The target is the HTH-type transcriptional regulator SarZ from Pseudomonas.

Target sequence (residues written without a prefix): MHTNLIDAFNIFESVNKAMGQWIEEAVASQNLTLMDFRILDSLAQGTALTTEQCSQHLNIISSKIAQSIDKLEKSGFVQRRREKPDRRKVMLQLTDQGLEIYELALGALYGRWQNSLNNVGADVLHITALFAGSDLAPIAKLGKKLLQKIVEHRL

Starting antibody Fv (heavy chain H: and light chain L:, each numbered sequentially): VH: EVKLEESGAELVRPGASVTLSCAASGYTSRAQPFHWVKQPPVGGLEWIGTLFPSNGRTAYNQNFKGRATLTADKSSSTAYMELRSLTSEDSAVYYCTRKVLRRSPGGIFESREYWGQGTSVTVSS VL: DIQMTQSPSSLSASLGGKVTITCQSSQDTNGLLGWYQHKPGKGPRLLIHYTYLLQPDIPSRFSGSGSGRDYSFSISNLEPEDTATYYCLQYGINSRTFGAGTKLELK

Computed backbone of the complex, before any changes:
């Protein structure tokens, strides 16, 4: 159904915005933006090691990522290194200070978890009910998986 | 096998200084700063200070500011604490501690906290 | 500096029972509070971080809760090995402060 597809898109976009705002509010106590935190997380988990990989992983343009990395480097949280064999390749690495601020940001995020769960869960339950028994049932399964991650405190 | 090995027991006189060491091994990256903690024979645990080996930055508990100096040797992965102008109230066990971001069986990295075995310092006249 | 008021200073409890320890901070800690167990001759052991999250290998009979300035730690189904001193720790960018400790004895 044409209308159901657009409604689903709008619901997912609203859930994404709500989660982004919730995360940004949690990490603001550490003077971090959402983008700062996502970069720190990508480096801590090893899912990105360069500015280009961060841009691709986070789906954010390279100039914005580079600006955030510059600020994080000036704060002492990230350092740039040129590693052999390819000295043109600039690798990103969390400092010990960056790992500590990441830990504190995670703690602040977990501390706000219970207060925000109902808002996200309600939107996900709505999506799940909308698409159960349709050719979009895989989206409903993703919603249930997200709820499970939220409940397990592993997000 | 992350390990923090602290230096041996110290017996010192009032007014002297002591330098304690904490040698880290079993990891190369993704380690957080060192913290030093005092356990007196009577009373509770007390944070002394924090050392960031990456740039030498430190933060101190006000009770130790001016008397404690935290340093690191990056090449040996060793942190040091110098405590000066010792009194009998400085007789205690001193710990170093550090979190390390480790890969869990679930495949994500999560922090784990490691402690040294403690260094006993006795100040007597 | 942030001050931590931990209560009580000592407890005596029976095996299989439950105890609750509290910490109150002088400022909002934003949930950045941990609970430690300390036994003589050993280094402190982190049990709970971020107010309520158990460390790996810590039994679920340990629990934590709280927000803002007021935090609680509980041990249910007390076992002999729980005899120890327990500390809260407020942690953040600019300070780390232990509570005064609570000595737990089982009888």
């Amino acid at each position: 159904m044409h209308t159901n597809l657009i409604d689903a898109f709008n619901i997912f976009e609203s859930v994404n915005k709500a989660m982004g705002q919730w995360i940004e509010e949690a990490v603001a106590s550490q003077n971090l933006t959402l983008m700062d935190f996502r970069i720190l997380d990508s480096l801590a988990q090893g899912t990105a090691l360069t500015t280009e990989q961060c841009s691709q992983h986070l789906n954010i343009i390279s100039s914005k990522i580079a600006q955030s990395i510059d600020k994080l480097e000036k704060s002492g949280f990230v350092q740039r290194r040129r590693e052999k064999p390819d000295r043109r390749k600039v690798m990103l690495q969390l400092t010990d200070q960056g790992l500590e601020i990441y830990e504190l940001a995670l703690g602040a995020l977990y501390g706000r978890w219970q207060n925000s769960l109902n808002n996200v869960g309600a939107d996900v339950l709505h999506i799940t009910a909308l698409f159960a028994g349709s050719d979009l049932a895989p989206i409903a399964k993703l919603g249930k998986k997200l709820l499970q991650k939220i409940v397990e405190h592993r997000l | 096998e992350v390990k923090l090995e602290e230096s041996g027991a110290e017996l010192v006189r009032p007014g002297a200084s002591v330098t304690l060491s904490c040698a880290a091994s079993g990891y190369t990256s993704r380690a957080q700063p060192f913290h030093w903690v005092k356990q007196p024979p009577v009373g509770g645990l007390e944070w002394i200070g924090t050392l960031f080996p990456s740039n030498g930055r430190t933060a101190y508990n006000q009770n130790f500011k001016g008397r404690a100096t935290l340093t690191a040797d990056k090449s040996s992965s060793t942190a040091y604490m110098e405590l000066r102008s010792l009194t009998s109230e400085d007789s205690a066990v001193y710990y170093c501690t550090r979190k390390v971001l480790r890969r869990s069986p679930g495949g994500i990295f999560e922090s784990r906290e490691y402690w040294g075995q403690g260094t006993s310092v006795t100040v007597s006249s | 500096d942030i001050q931590m008021t931990q209560s009580p200073s000592s407890l005596s409890a029976s095996l299989g029972g439950k105890v609750t320890i509290t910490c109150q901070s002088s400022q909002d800690t934003n949930g950045l509070l941990g609970w430690y167990q300390h036994k003589p001759g050993k280094g402190p052991r982190l049990l709970i971080h971020y107010t309520y999250l158990l460390q790996p290998d810590i039994p679920s009979r340990f629990s934590g809760s709280g927000s803002g300035r007021d935090y609680s730690f509980s041990i249910s189904n007390l076992e002999p090995e729980d005899t120890a001193t327990y500390y809260c720790l407020q942690y953040g960018i600019n300070s780390r402060t232990f509570g005064a400790g609570t000595k737990l004895e089982l009888k």

All structures and binding outcomes here are computed predictions, and none was measured in an experiment.

With H:Q32L, in CDR-H1, the modelled interface deteriorates. The glutamine rests against target L99 and E100, while the leucine lies against L99 and E103. Nearby, H:P33 loses its contact with D96, and CDR-H3 gives up a backbone hydrogen bond to Q45. A hydrocarbon side chain may be a poor neighbour for these acidic residues, although new hydrogen bonds elsewhere make the cause uncertain. The starting design remains the running best.

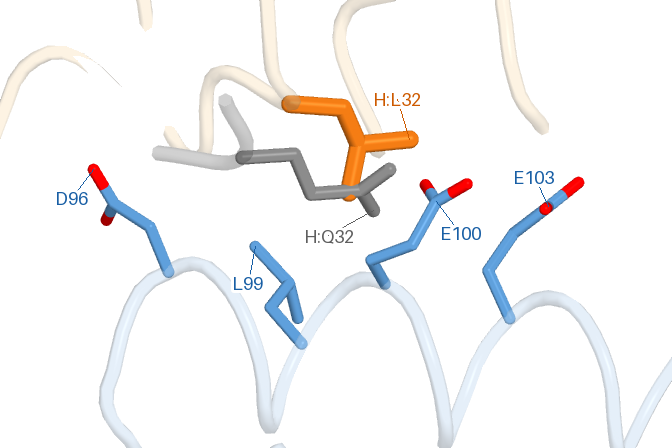
H:Q32L, with the old side chain in gray, the new one in orange and target D96, L99, E100 and E103 in blue. Throughout, dashed lines are the polar contacts of just the one model drawn; the text follows the consensus of the predictions, so the two can differ.

L:G31F, in CDR-L1, improves the modelled interface. The glycine has no stable contact with the target, whereas the phenyl ring lies on G111, R112 and N115. Because G111 has no side chain, it probably leaves a flat patch of helix that a ring can cover. The antibody also shifts on the target, and H:R57 gains hydrogen bonds to Q97 and the S75 backbone, so some of the benefit may be indirect. This variant becomes the running best.

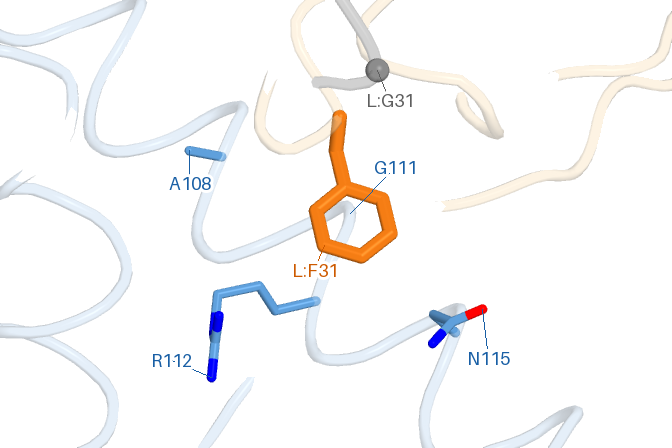
L:G31F beside target A108, G111, R112 and N115.

The CDR-H1 pair H:R30P + H:Q32G leaves the modelled interface about level. In the running best, both original side chains only graze the target around L99, and their replacements do no more. With little contact to lose, these positions seem to tolerate even a rigid proline and a flexible glycine. Neither substitution is kept.

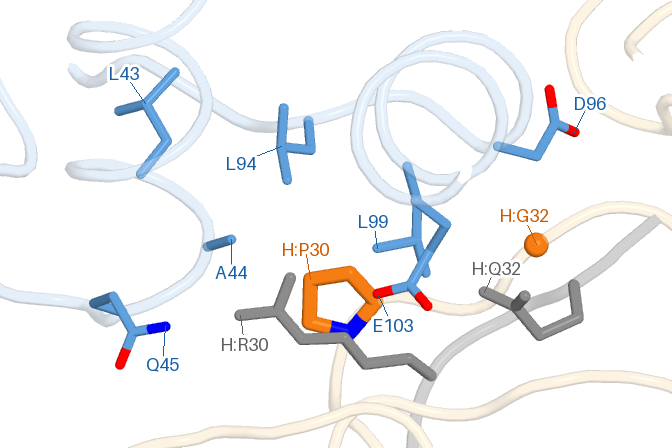
H:R30P + H:Q32G with the target residues around A44, D96 and L99.

The modelled interface improves with H:F52Y + L:Y91V. In CDR-H2, the tyrosine keeps the ring's packing on D96, Q97 and E100 and adds a hydrogen bond to E100, whose carboxylate is a natural partner for a hydroxyl. In CDR-L3, the smaller valine still touches L104. Elsewhere, H:Q32 and H:S111 gain hydrogen bonds to E103. Either substitution could be responsible, and both pass into the running best.

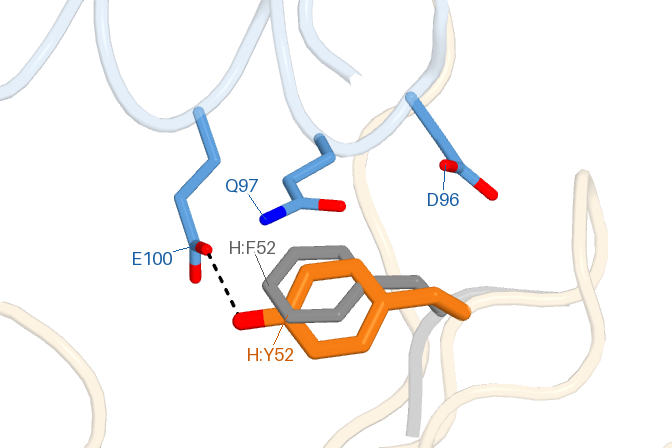
H:F52Y next to target D96, Q97 and E100.

H:R57K + L:F31Y makes no appreciable difference to the modelled interface. The CDR-H2 arginine hydrogen-bonds to Q97, which the shorter lysine only brushes. The light-chain tyrosine covers the same patch as phenylalanine and adds a hydrogen bond to N115. The gain and the loss may cancel, or both may be minor. The running best is unchanged.

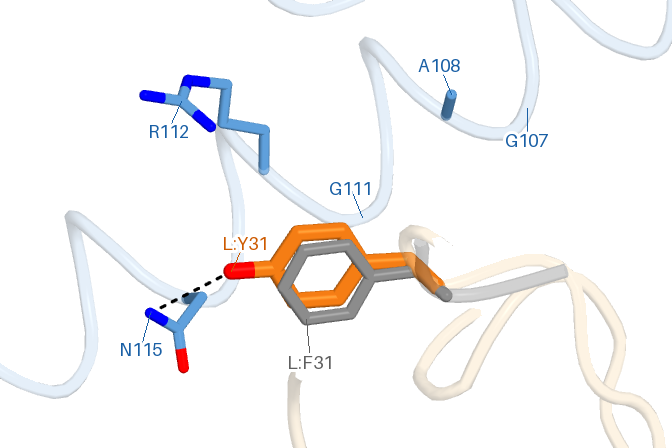
L:F31Y with target G107, A108, G111, R112 and N115.

Under H:S111N + L:F31E, the modelled interface deteriorates. In CDR-H3, asparagine touches E103 but lacks the serine's hydrogen bond. In CDR-L1, glutamate retains only G111 from the patch that the ring covered, and the light chain also loses a hydrogen bond to S29 and packing on Y110. A charged, flexible side chain is plausibly a poor substitute for a flat ring, though the heavy-chain change may contribute. The pair is dropped.

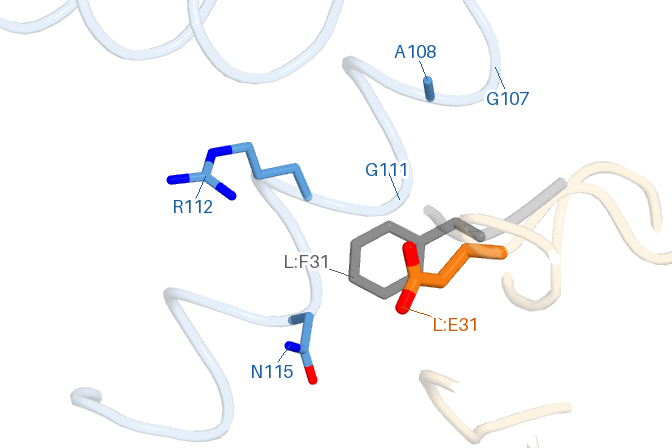
L:F31E with target G107, A108, G111, R112 and N115.

For H:F109Y + L:Y52F, the modelled interface holds steady. The CDR-H3 ring moves from L106 to Q45. The CDR-L2 ring, deprived of its hydroxyl, loses the hydrogen bond to N115 but stays against Q114 and N115 and spreads onto Y110 and G111. Broader packing may make up for the missing bond. Neither change is carried forward.

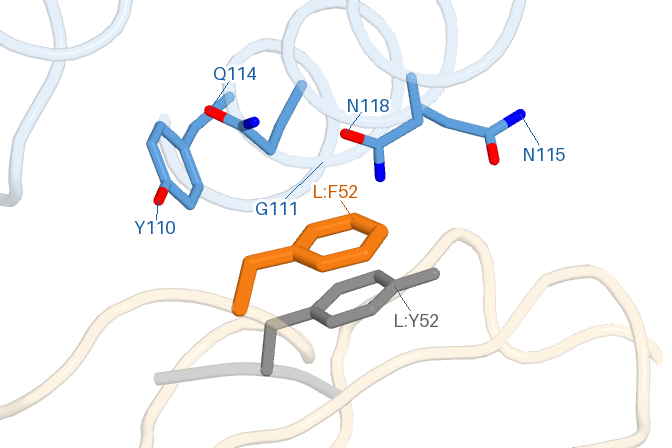
L:Y52F among target Y110, G111, Q114, N115 and N118.

H:R57D + L:I93T leaves the modelled interface much as it was. Aspartate fails to keep the arginine's hydrogen bond to Q97. In CDR-L3, threonine trades the isoleucine's packing on Q30 and I101 for a hydrogen bond to Q30. Since variants with lysine or aspartate at H:57 both fare like the running best, neither the positive charge nor the Q97 bond appears essential. The running best stays.

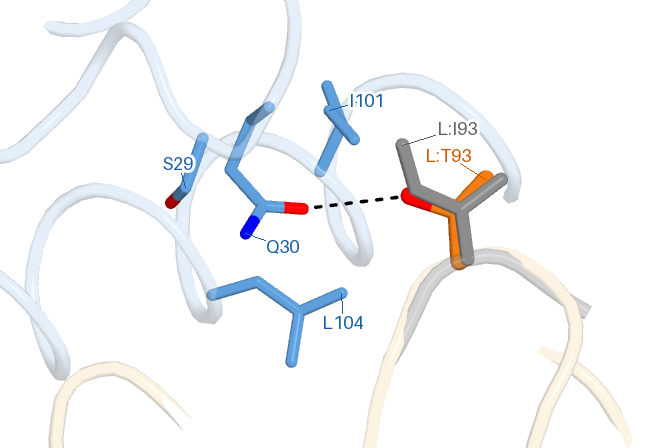
L:I93T near target S29, Q30, I101 and L104.

With H:P33G + H:L101F, the modelled interface improves. The CDR-H1 proline lies on D96 and E100, while glycine makes a backbone hydrogen bond to E100, plausibly through the amide hydrogen that proline lacks. H:H35 gains a bond to E100 as well. In CDR-H3, leucine touches only Y102, but phenylalanine spans L99, Y102, E103 and L106, a largely nonpolar stretch of helix. Both changes make chemical sense, and their effects cannot be separated. Both join the running best.

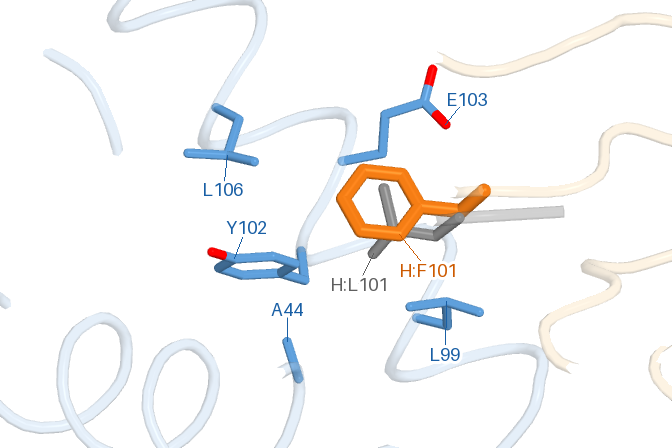
H:L101F with target A44, L99, Y102, E103 and L106.

The modelled interface is essentially unchanged by H:Y52F + L:I93L. Phenylalanine preserves the packing on D96, Q97 and E100 but cannot hydrogen-bond to E100, and its CDR-H2 neighbours lose bonds to Q79 and G76. The light-chain leucine leaves S29 and Q30 for F77, Q97, E100 and I101. Either the hydroxyl at H:52 matters little or the new packing compensates. The variant is not adopted.

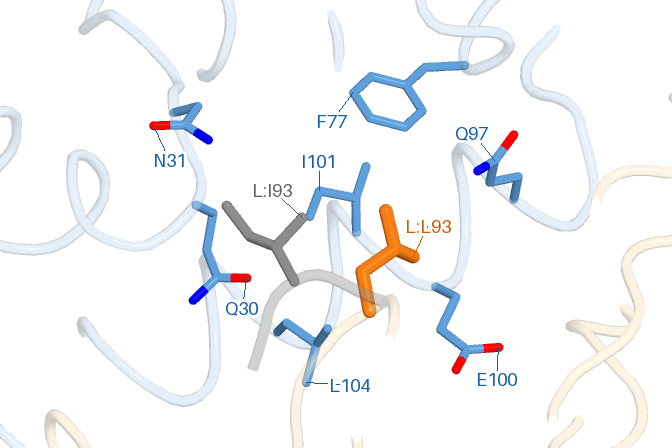
L:I93L with target residues including Q30, F77, Q97, E100 and I101.

H:A31I + H:S111Y neither improves nor worsens the modelled interface appreciably. Position H:31, in CDR-H1, stays at the fringe of D96 and L99 with either side chain. The tyrosine leans on E103 in place of the serine's hydrogen bond, while L:H49 gains a bond to that glutamate. The serine's bond thus looks replaceable, which points to L:F31E as the likelier cause of the decline with H:S111N + L:F31E. The running best is retained.

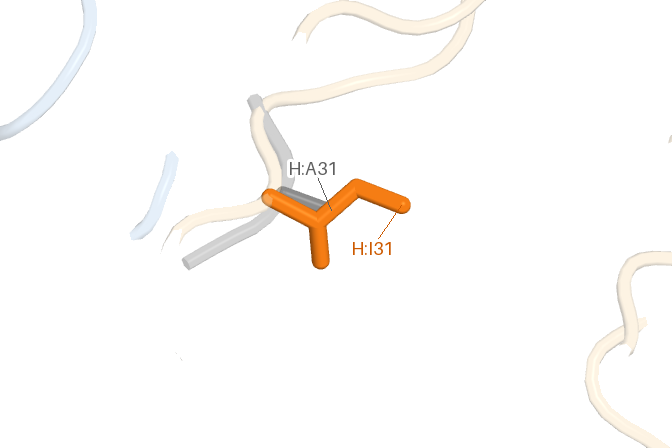
H:A31I, with no target residue near enough to be drawn.

After H:Q32H + L:L32K, the modelled interface stands about where it did. Histidine reproduces the glutamine's packing on L99 and E100 and its hydrogen bond to E103, as might be expected of another polar donor. In CDR-L1, lysine keeps the leucine's contact with L104, probably through its aliphatic stem, and exchanges G107 and A108 for Q30. Neither substitution is kept.

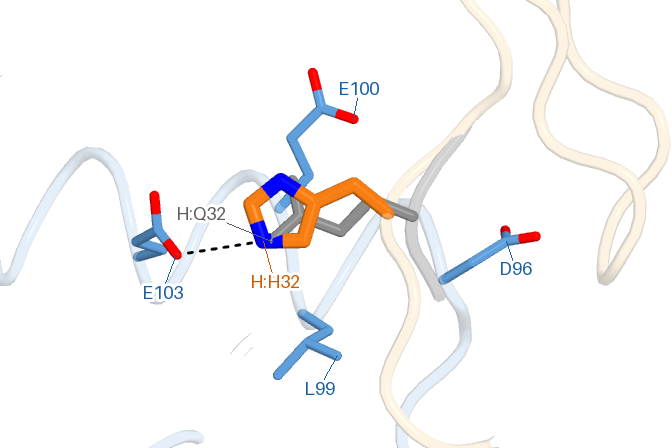
H:Q32H beside target D96, L99, E100 and E103.

H:Y52V + L:F31Y causes the modelled interface to deteriorate. Valine reaches only Q97, giving up the packing on D96 and E100 and the hydrogen bond to E100. The backbone bonds from H:G33 to E100 and from H:S54 to Q79 also disappear. L:Y31 makes the same contacts as in the earlier neutral variant, so the short, branched valine is the probable cause. The pair is discarded.

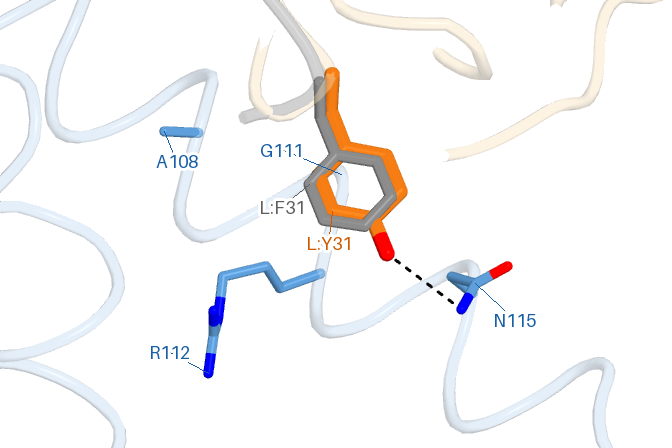
L:F31Y beside target A108, G111, R112 and N115.

Little changes in the modelled interface with H:A31P + H:F109L. Proline, like alanine and isoleucine, hardly reaches D96 and L99. In CDR-H3, leucine keeps the ring's contact with E103 but loses L106, which H:R103 now touches. An aromatic ring seems optional at H:109. The running best carries on without these substitutions.

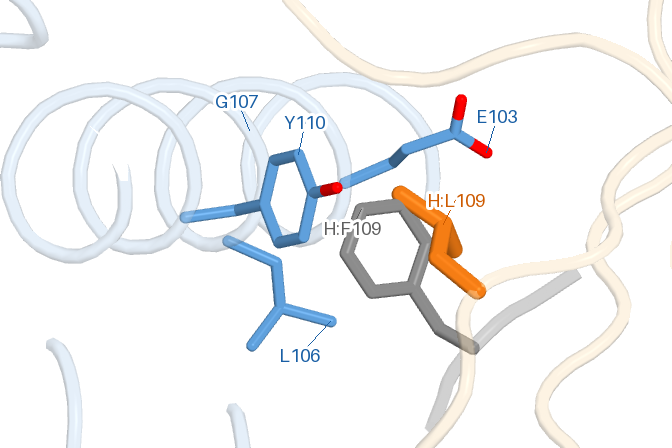
H:F109L with target E103, L106, G107 and Y110.

H:Y52R + L:L53F gives a modelled interface on a par with the running best. Arginine covers D96, Q97 and E100 as the tyrosine does and forms a salt bridge with E100, though H:H35 loses its own bond there. In CDR-L2, phenylalanine extends the leucine's contact from Y110 to G111 and Q114. Set beside the valine variant, this suggests that reach matters more than aromaticity at H:52. Neither change is taken up.

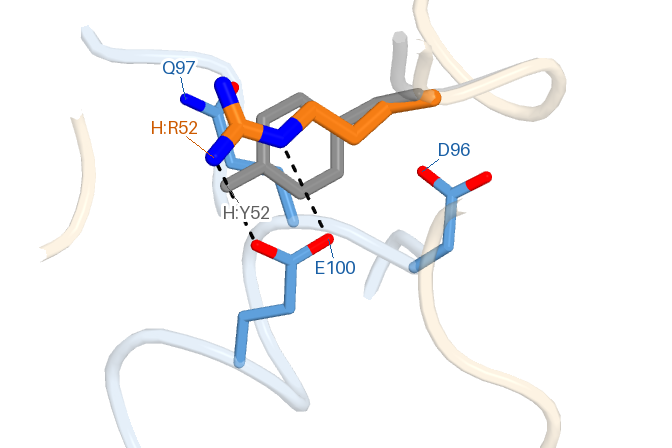
H:Y52R next to target D96, Q97 and E100.

With H:F101Y, the modelled interface stays about the same. The tyrosine remains on L99 and hydrogen-bonds to E103, but gives up the phenylalanine's packing on Y102, E103 and L106, and other CDR-H3 contacts rearrange. A polar bond can apparently stand in for some of the packing here. The running best keeps its phenylalanine.

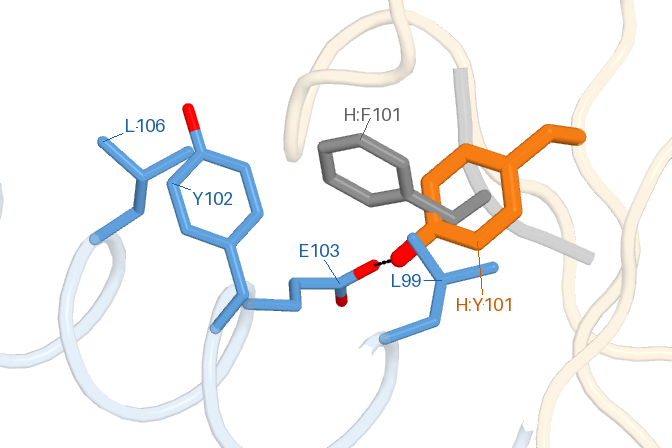
H:F101Y among target L99, Y102, E103 and L106.

The best design overall carries H:P33G + H:F52Y + H:L101F + L:G31F + L:Y91V, and its modelled interface is far better than that of the starting design.

Its sequence: VH: EVKLEESGAELVRPGASVTLSCAASGYTSRAQGFHWVKQPPVGGLEWIGTLYPSNGRTAYNQNFKGRATLTADKSSSTAYMELRSLTSEDSAVYYCTRKVFRRSPGGIFESREYWGQGTSVTVSS VL: DIQMTQSPSSLSASLGGKVTITCQSSQDTNFLLGWYQHKPGKGPRLLIHYTYLLQPDIPSRFSGSGSGRDYSFSISNLEPEDTATYYCLQVGINSRTFGAGTKLELK

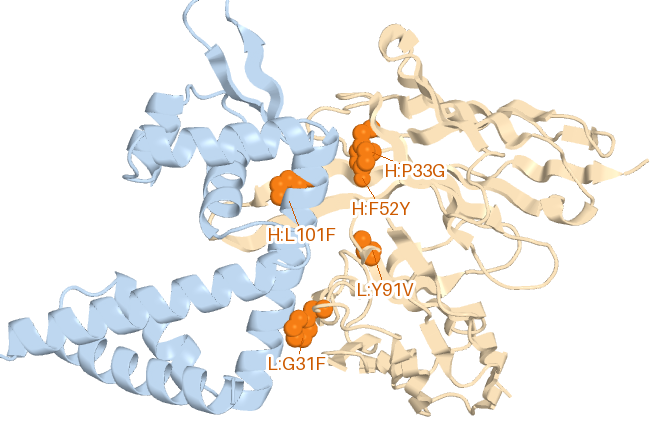
The whole final complex, with the target in pale blue, the binder in pale orange and the side chains that differ from the start as orange spheres.

The predictions favor a binder that follows the target helix from D96 to N115, meeting its acidic residues with hydrogen-bond donors and positive charges and covering its flatter, less polar parts with rings. In the final model, E100 is held by the H:G33 backbone, H:H35, H:Y52 and L:R96, and E103 by H:Q32, H:K99, H:S111 and L:Y50. Position H:52 appears to need a side chain large enough to span D96, Q97 and E100, as tyrosine, phenylalanine and arginine all do. At H:101, phenylalanine and tyrosine serve about equally against L99, both in designs with glycine at H:33. The clearest single gain is a ring at L:31, over G111, R112 and N115, where phenylalanine is favored and tyrosine appears comparable. Between these patches, L:L32, L:Y50 and L:V91 cover L104.

The models allow more latitude at H:30, H:31, H:57, H:109 and L:93, although these were changed only in pairs. They disfavor leucine at H:32 and a bare glycine at L:31. On the less direct evidence of paired substitutions, they also argue against valine at H:52 and glutamate at L:31.